# Fitting an antibody to the FDX-ACB domain of mitochondrial phenylalanine-tRNA ligase

A surface that mixes nonpolar and charged side chains asks two things of a binder: it must cover the hydrocarbon, and it must supply partners for the polar groups it takes out of water. An antibody Fv faced this problem on the FDX-ACB domain of human mitochondrial phenylalanine-tRNA ligase, at a site built from helices and their adjoining loops.

Target sequence: SKYPAVINDISFWLPSENYAENDFYDLVRTIGGDLVEKVDLIDKFVHPKTHKTSHCYRITYRHMERTLSQREVRHIHQALQEAAVQLLGVEGR

Starting antibody: VH: QVQLVQSGAEVKKPGASVKVSCKAFGYTSPRYALHWVRQAPGQGLEWVGWIVPGTGMTRYAQKFQGRVTMTRDTSISTAYMELSRLRSDDTAVYYCARVSKRTLLGLDSWGQGTMVTVSS VL: DIQMTQSPSSVSASVGDRVTIACQASQYIQTVLNWYQQRPGKAPQLLIYKASSLHSGVPSRFSGSGSGTDFTLTINSLQPEDFATYYCQQTFLVPRTFGGGTKLEIK

Modelled complex:
């Protein structure tokens, strides 16, 4: 695409068991559809005190035929965060 | 498959509170949010909020913020919705309903409903 | 808030007819839209999720289509058990909102 990307990160604490990265990737595909160019896992962190694991994903949003507004991306990104909390047992950071 | 069973009908006076329970039978994950949806007589469906049993996280519709509290007791697989300062327009059937990964954010299992009547 | 406008509010049809119900979102929701059937005196039941995916056990005469803001539920070859009220619901953003419903009456 000739139009600029908008990059947003999402971080969350994983549940103690049964988290699969593919479940998150599937969710991103469903919520973001064609507006998501790619998703990268950019960080893993284990809290030294609680032993909880955190993941941070970087999502690259891009439209093939126009420039995405910051408001549009914010709404999609928020929708993704809300869906993850409801389905994957994660806690927002 | 999960079955959601709700507590029985309630009759309340204006100003009172009501607490409705929703117990899950069969397999379900505590990570899947449980939603509450109400329906006034002869009217459509209105979303009240959700709770994730495993984390205790909640979200409420703005209309109910300050009057609704959703809680759970994971040891007995039961969620609760409490609505305070009741008024006559809170008269409705209150449903619990669950999302799952399989249907994404579709409410794929519903309780039978609990009629709450608010009358003077 | 995302408002869901459903039309028509009611429809009368005969067994065997093809019925379509429209749902319009006030803003972009991708395909994050569900359809529910509610028979008189019963809880709603999920028919279609993600705009076009049939829930388990739903007859193939039901279909859903659309993306973005405009969505359609179609019932091909209407059956007597299809007498019910139908609701669309967006689950893209909080608050989750339902359409006003379409009451389907059998002539």
């Amino acid at each position: 695409s000739k139009y600029p990307a908008v990059i947003n990160d999402i971080s969350f604490w994983l549940p103690s068991e049964n988290y699969a990265e593919n479940d998150f990737y599937d969710l991103v595909r469903t919520i973001g559809g064609d507006l998501v160019e790619k998703v990268d896992l950019i960080d893993k962190f284990v809290h030294p005190k609680t032993h909880k694991t955190s993941h941070c994903y970087r999502i690259t949003y891009r439209h093939m035929e126009r420039t995405l507004s910051q408001r549009e991306v914010r709404h999609i990104h928020q929708a993704l965060q809300e869906a993850a909390v409801q389905l994957l047992g994660v806690e927002g950071r | 498959q999960v079955q959601l069973v709700q507590s029985g009908a309630e009759v309340k006076k204006p100003g009172a509170s009501v607490k409705v329970s929703c117990k899950a039978f069969g397999y379900t994950s505590p990570r899947y949010a449980l939603h509450w949806v109400r329906q006034a007589p002869g009217q459509g469906l209105e979303w009240v909020g959700w709770i994730v049993p495993g984390t205790g996280m909640t979200r409420y519709a703005q209309k109910f913020q300050g009057r609704v509290t959703m809680t759970r007791d994971t040891s007995i697989s039961t969620a609760y919705m409490e609505l305070s300062r009741l008024r006559s327009d809170d008269t409705a059937v209150y449903y619990c309903a669950r999302v799952s990964k399989r249907t994404l954010l579709g409410l794929d299992s519903w309780g039978q409903g609990t009629m709450v009547t608010v009358s003077s | 808030d995302i408002q869901m406008t459903q039309s028509p509010s009611s429809v009368s049809a005969s067994v065997g007819d093809r019925v379509t119900i429209a749902c319009q979102a006030s803003q972009y929701i991708q395909t994050v839209l569900n359809w529910y059937q509610q028979r008189p005196g019963k809880a709603p039941q999920l028919l279609i999720y993600k705009a076009s995916s049939l829930h388990s056990g739903v007859p193939s005469r039901f279909s859903g289509s659309g993306s973005g803001t405009d969505f359609t539920l179609t019932i091909n070859s209407l059956q007597p058990e299809d007498f019910a009220t139908y609701y669309c619901q967006q689950t893209f953003l909080v608050p989750r909102t339902f359409g006003g419903g379409t009451k389907l009456e059998i002539k």

All structures and outcomes here were computer predictions of binding, not measurements. Antibody residues carry the prefix H: or L: for the heavy or light chain, and target residues carry none. Numbering runs sequentially along each chain. Each mutant was built on and compared with the current lead, the best design up to that point.

## The helical face

The first mutant changed T to I at position L:31, in CDR-L1, where threonine only grazed T30. The mutation was computed to be favorable, and this design became the current lead. Isoleucine also made only glancing contact with T30, while L:V32 lost its contact with I31 and L:K50 lost its contact with T30. These changes did not explain the gain.

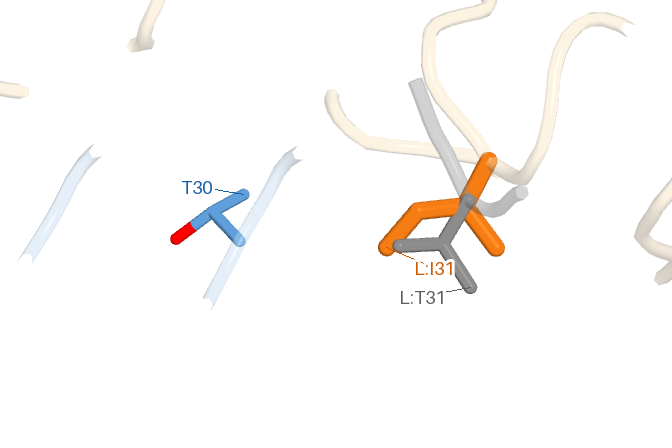
T to I at position L:31 is shown beside T30, with the old side chain gray, the new one orange and the target blue. Throughout, dashed lines are the polar contacts of just the one model drawn; only those that persist from model to model count as bonds in the text.

The next mutant combined W to N at position H:50, S to M at position H:100 and F to L at position L:92. The tryptophan had rested against V85 and Q86, the serine had brushed L87, and the phenylalanine had covered H75, I76 and A79. Together the mutations were computed to be strongly unfavorable, and they were discarded.

H:N50 hydrogen-bonded to Q86, H:M100 had no lasting contact, and L:L92 met I31 and A79. The antibody also shifted on the target, and H:R31 lost its hold on P15, L88 and the E17 backbone. Removing two aromatic rings may have loosened the fit, although no single mutation could be blamed.

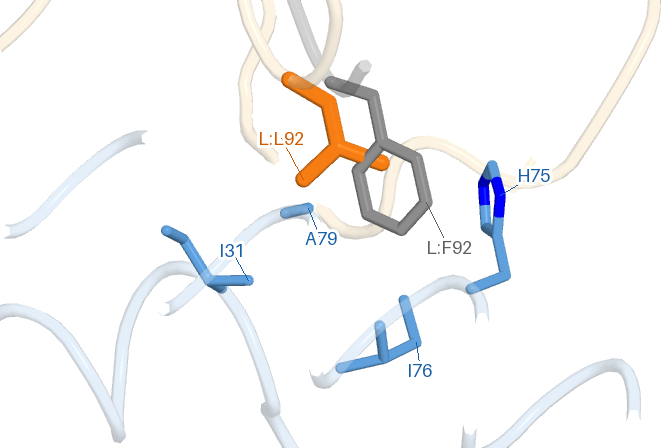
F to L at position L:92 is shown with I31, H75, I76 and A79.

In CDR-H3, L to W at position H:105 replaced a leucine lying against A83, Q86 and L87. This exchange was computed to be unfavorable, so leucine stayed. Tryptophan reached L27 and I31 and retained A83 and L87, but it gave up Q86, and the CDR-H1 contacts around E17 rearranged. The bulky indole probably fitted only at a cost to the surrounding interface.

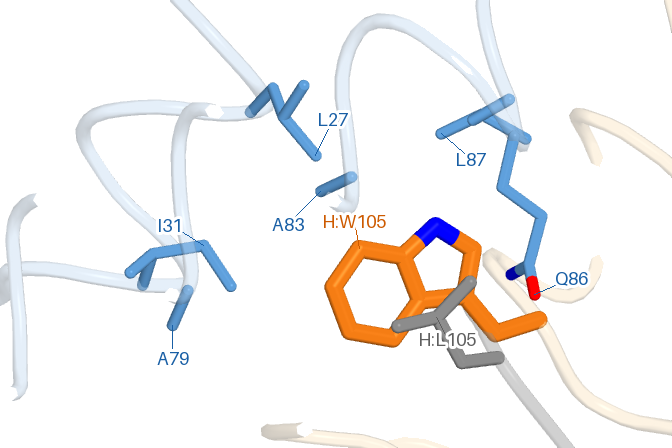
L to W at position H:105 is shown among L27, I31, A79, A83, Q86 and L87.

## Around E82 and V85

V to S at position L:94 altered a CDR-L3 residue whose nonpolar side chain sat against the acidic E82. Serine was computed to be favorable and was carried forward. It hydrogen-bonded to E82 through both its backbone and its hydroxyl. In addition, L:R96 formed a salt bridge with E82, and H:V52 touched V85. The likely reason for the gain was that a carboxylate is better served by hydrogen-bond donors than by methyl groups.

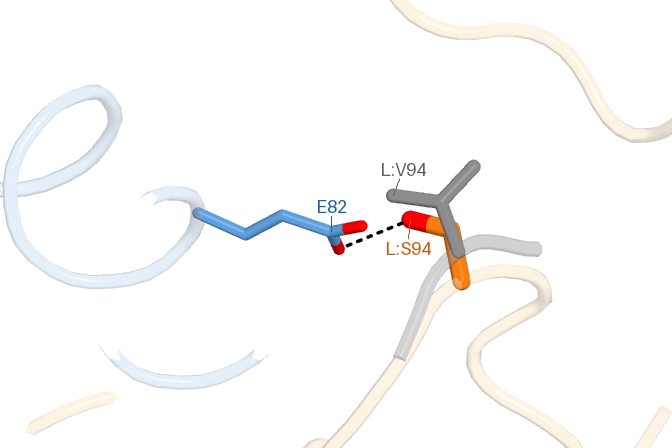
V to S at position L:94 is shown next to E82.

Another mutant joined V to T at position H:52, M to S at position H:57 and F to L at position L:92. The valine had contacted V85, the methionine V85 and E91, and the phenylalanine I31, I76 and A79. The combination was computed to be neutral, leaving the current lead in place.

H:T52 hydrogen-bonded to the V85 backbone, H:S57 scarcely reached V85, and L:L92 kept I76 and A79. The new bond may have offset the reduced packing. Because L:L92 was tolerated here, the heavy-chain mutations seemed the likelier cause of the earlier large loss.

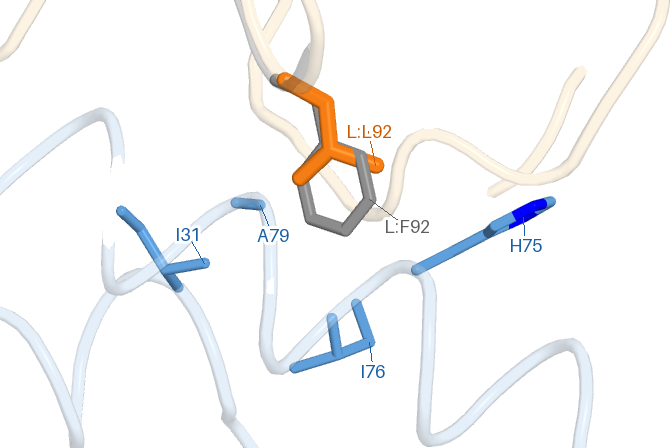
F to L at position L:92 is shown in this mutant alongside I31, H75, I76 and A79.

## Around Q86 and L87

L to F at position H:104 changed a CDR-H3 leucine that spanned T30 and L87. The result was computed to be slightly favorable, and it became the current lead. Phenylalanine kept both contacts and added L27 and I31, although L:Q30 drew away from I31. Its flat ring probably covered this largely nonpolar helical patch a little more completely.

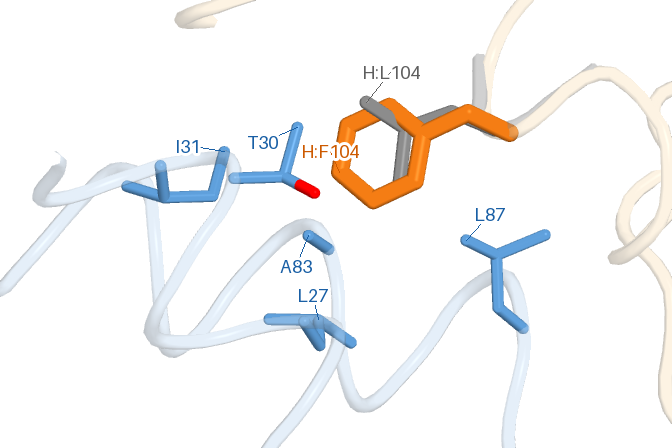
L to F at position H:104 is shown with L27, T30, I31, A83 and L87.

In CDR-H1, A to G at position H:33 trimmed a residue that touched Q86 and shared a backbone-to-backbone hydrogen bond with it. Predicted binding hardly changed, and alanine was retained. Glycine lost the packing but preserved the bond, suggesting that the main chain mattered more here than the methyl group.

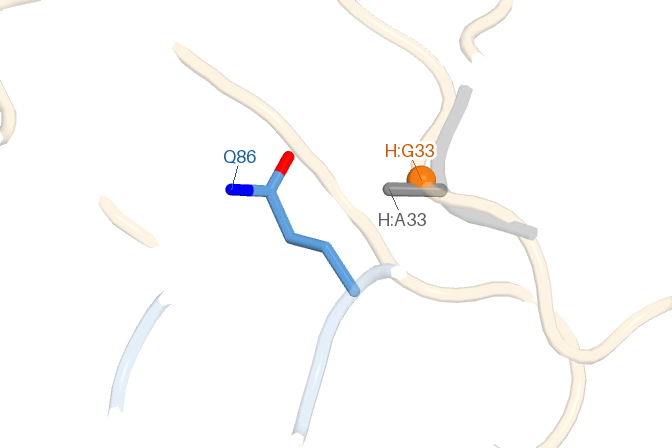
A to G at position H:33 is shown beside Q86.

## The glutamates E91 and E82

M to D at position H:57 put an acid in place of the CDR-H2 methionine that lay across V85 and E91. It was computed to be neither favorable nor unfavorable and was not kept. Aspartate stayed against V85 but no longer touched E91, as might be expected of like charges. That contact apparently contributed little.

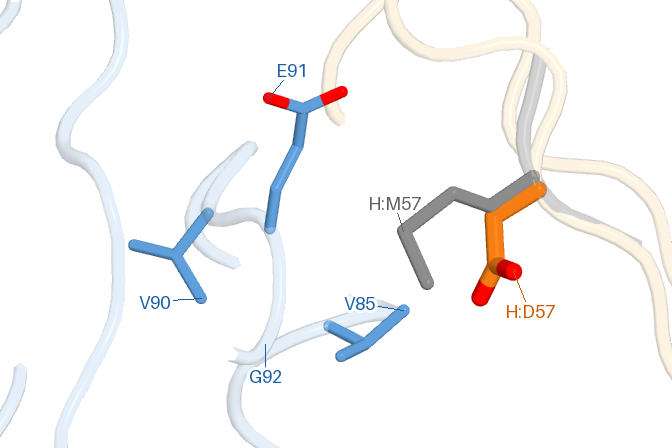
M to D at position H:57 is shown with V85, V90, E91 and G92.

S to H at position L:94 replaced the serine whose backbone and hydroxyl both bonded to E82. The computed effect was negligible, and serine remained. Histidine kept only the backbone hydrogen bond, which implied that the hydroxyl was dispensable.

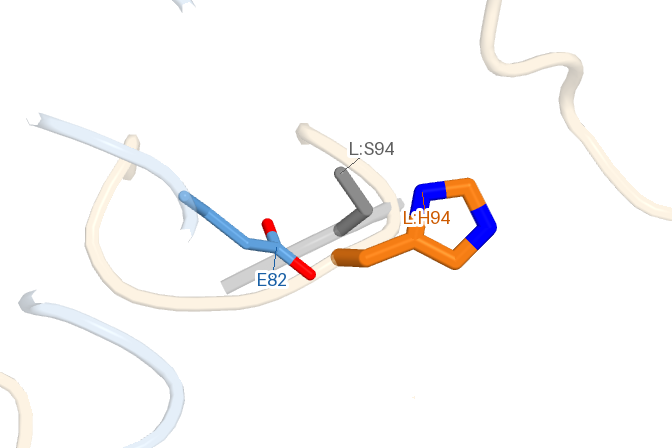
S to H at position L:94 is shown facing E82.

T to Y at position H:55 enlarged a CDR-H2 residue that leaned on E91. This mutant was computed to be about level with the current lead and was set aside. Tyrosine hydrogen-bonded to the L14 backbone and touched L14, P15, K52, V90 and E91. Meanwhile H:R31 traded its bond to the E17 backbone for a salt bridge with D23 and a backbone bond with G89. The contacts did not reveal why this wider footprint brought no benefit.

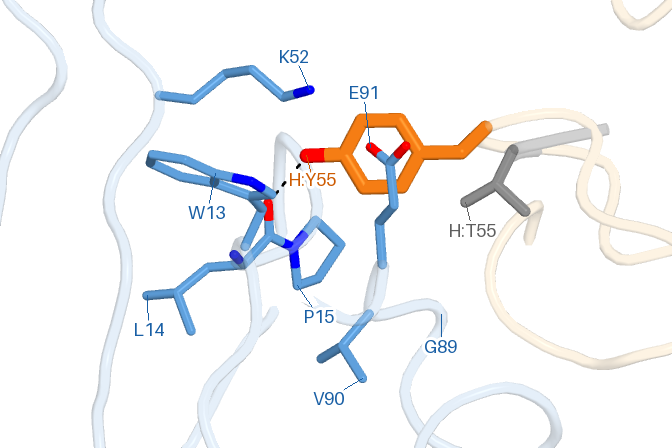
T to Y at position H:55 is shown among W13, L14, P15, K52, G89, V90 and E91.

S to K at position L:94 introduced a positive charge where serine hydrogen-bonded to E82. Lysine was computed to be unfavorable and was rejected. Despite the opposite charge nearby, it made no stable contact with the target. Serine and histidine had both formed the backbone bond to E82, whereas valine and lysine had not, so that bond probably underlay the preference at this position.

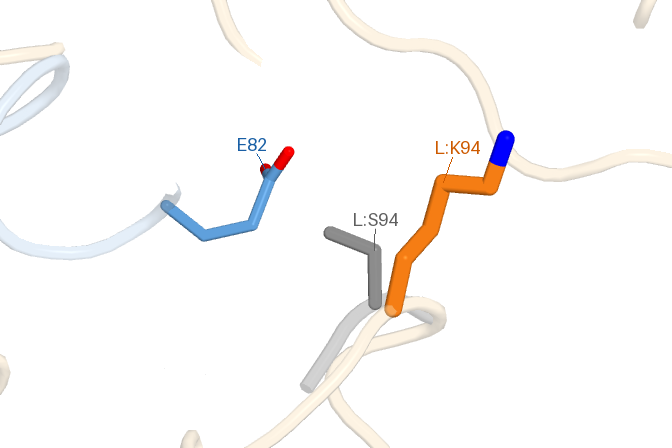
S to K at position L:94 is shown with E82.

## The CDR1 loops and their neighbors

Y to H at position H:32 exchanged the ring that rested on L87. With no appreciable change in predicted binding, tyrosine stayed. Histidine also lay against L87, so a smaller, more polar ring seemed sufficient.

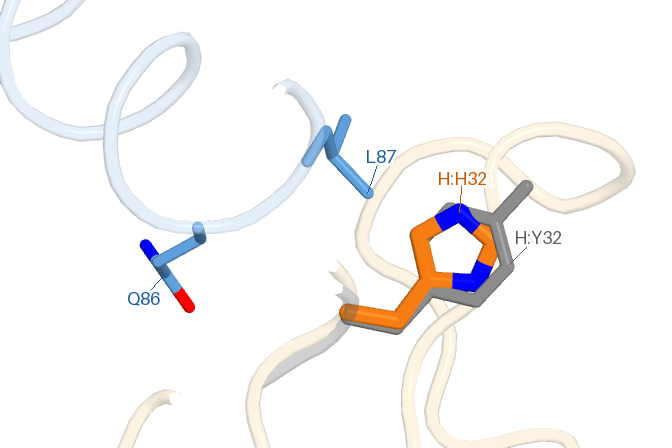
Y to H at position H:32 is shown beside Q86 and L87.

A further mutant carried S to F at position H:29, M to I at position H:57 and R to S at position L:96. The serine had lacked a persistent contact, the methionine had touched V85 and E91, and the arginine had formed a salt bridge with E82. The set was computed to be favorable, and all three mutations entered the current lead.

H:I57 kept both of methionine's partners, while neither H:F29 nor L:S96 engaged the target steadily. The contacts did not account for the gain. An effect on loop shape was possible, but credit could not be assigned to any one mutation.

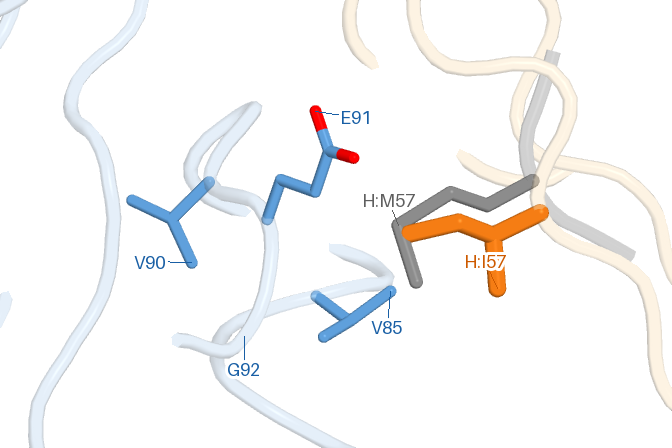
M to I at position H:57 is shown with V85, V90, E91 and G92.

S to W at position H:100 was combined with Q to M at position L:30 and S to K at position L:94. Beforehand, H:S100 had skimmed L87, L:Q30 had contacted I31, and L:S94 had bonded to E82. The net effect was computed to be neutral, and the mutant was not adopted.

H:W100 still only skimmed L87, L:M30 spread over I31, G32, L35 and I76, and L:K94 again found no steady partner. The salt bridge from H:K101 to D23 also disappeared. Methionine's broader nonpolar contact may have balanced these losses, but that mutation was never tested alone.

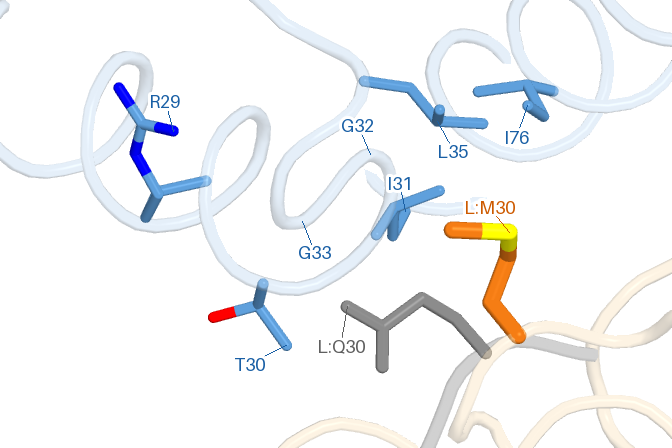
Q to M at position L:30 is shown with R29, T30, I31, G32, G33, L35 and I76.

## The whole interface

The best design carried H:F29, H:I57, H:F104, L:I31, L:S94 and L:S96. It was computed to be far more favorable than the start, and its interface was predicted with confidence.

Final antibody: VH: QVQLVQSGAEVKKPGASVKVSCKAFGYTFPRYALHWVRQAPGQGLEWVGWIVPGTGITRYAQKFQGRVTMTRDTSISTAYMELSRLRSDDTAVYYCARVSKRTFLGLDSWGQGTMVTVSS VL: DIQMTQSPSSVSASVGDRVTIACQASQYIQIVLNWYQQRPGKAPQLLIYKASSLHSGVPSRFSGSGSGTDFTLTINSLQPEDFATYYCQQTFLSPSTFGGGTKLEIK

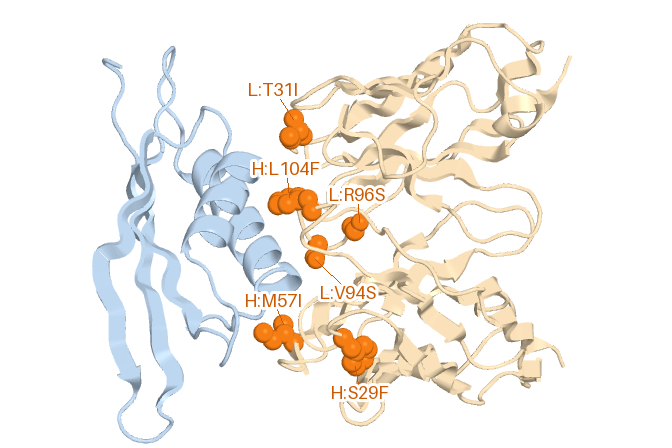
The final complex is shown with the target pale blue, the antibody pale orange and the side chains that differ from the start as orange spheres.

The predictions favored nonpolar cover over the helices, sized to each position: phenylalanine, by a slight margin, at H:104 over L27, T30, I31 and L87, and leucine at H:105 against A83, Q86 and L87. H:W50 covered V85 and Q86, L:F92 and L:L93 lay around H75 and A79, and isoleucine was preferred to threonine at L:31.

Polar partners surrounded this core. H:R31 bonded to the backbone of E17 and N18, H:H35 and the H:A33 backbone held Q86, and H:K101 and H:R59 paired with D23 and E82, respectively. At L:94, the predictions favored a residue that allowed a backbone hydrogen bond to E82, as serine and histidine did.

Positions H:32, H:33, H:55 and H:57 tolerated the substitutions tried. The predictions argued against tryptophan at H:105, valine or lysine at L:94, and the combination of H:N50, H:M100 and L:L92.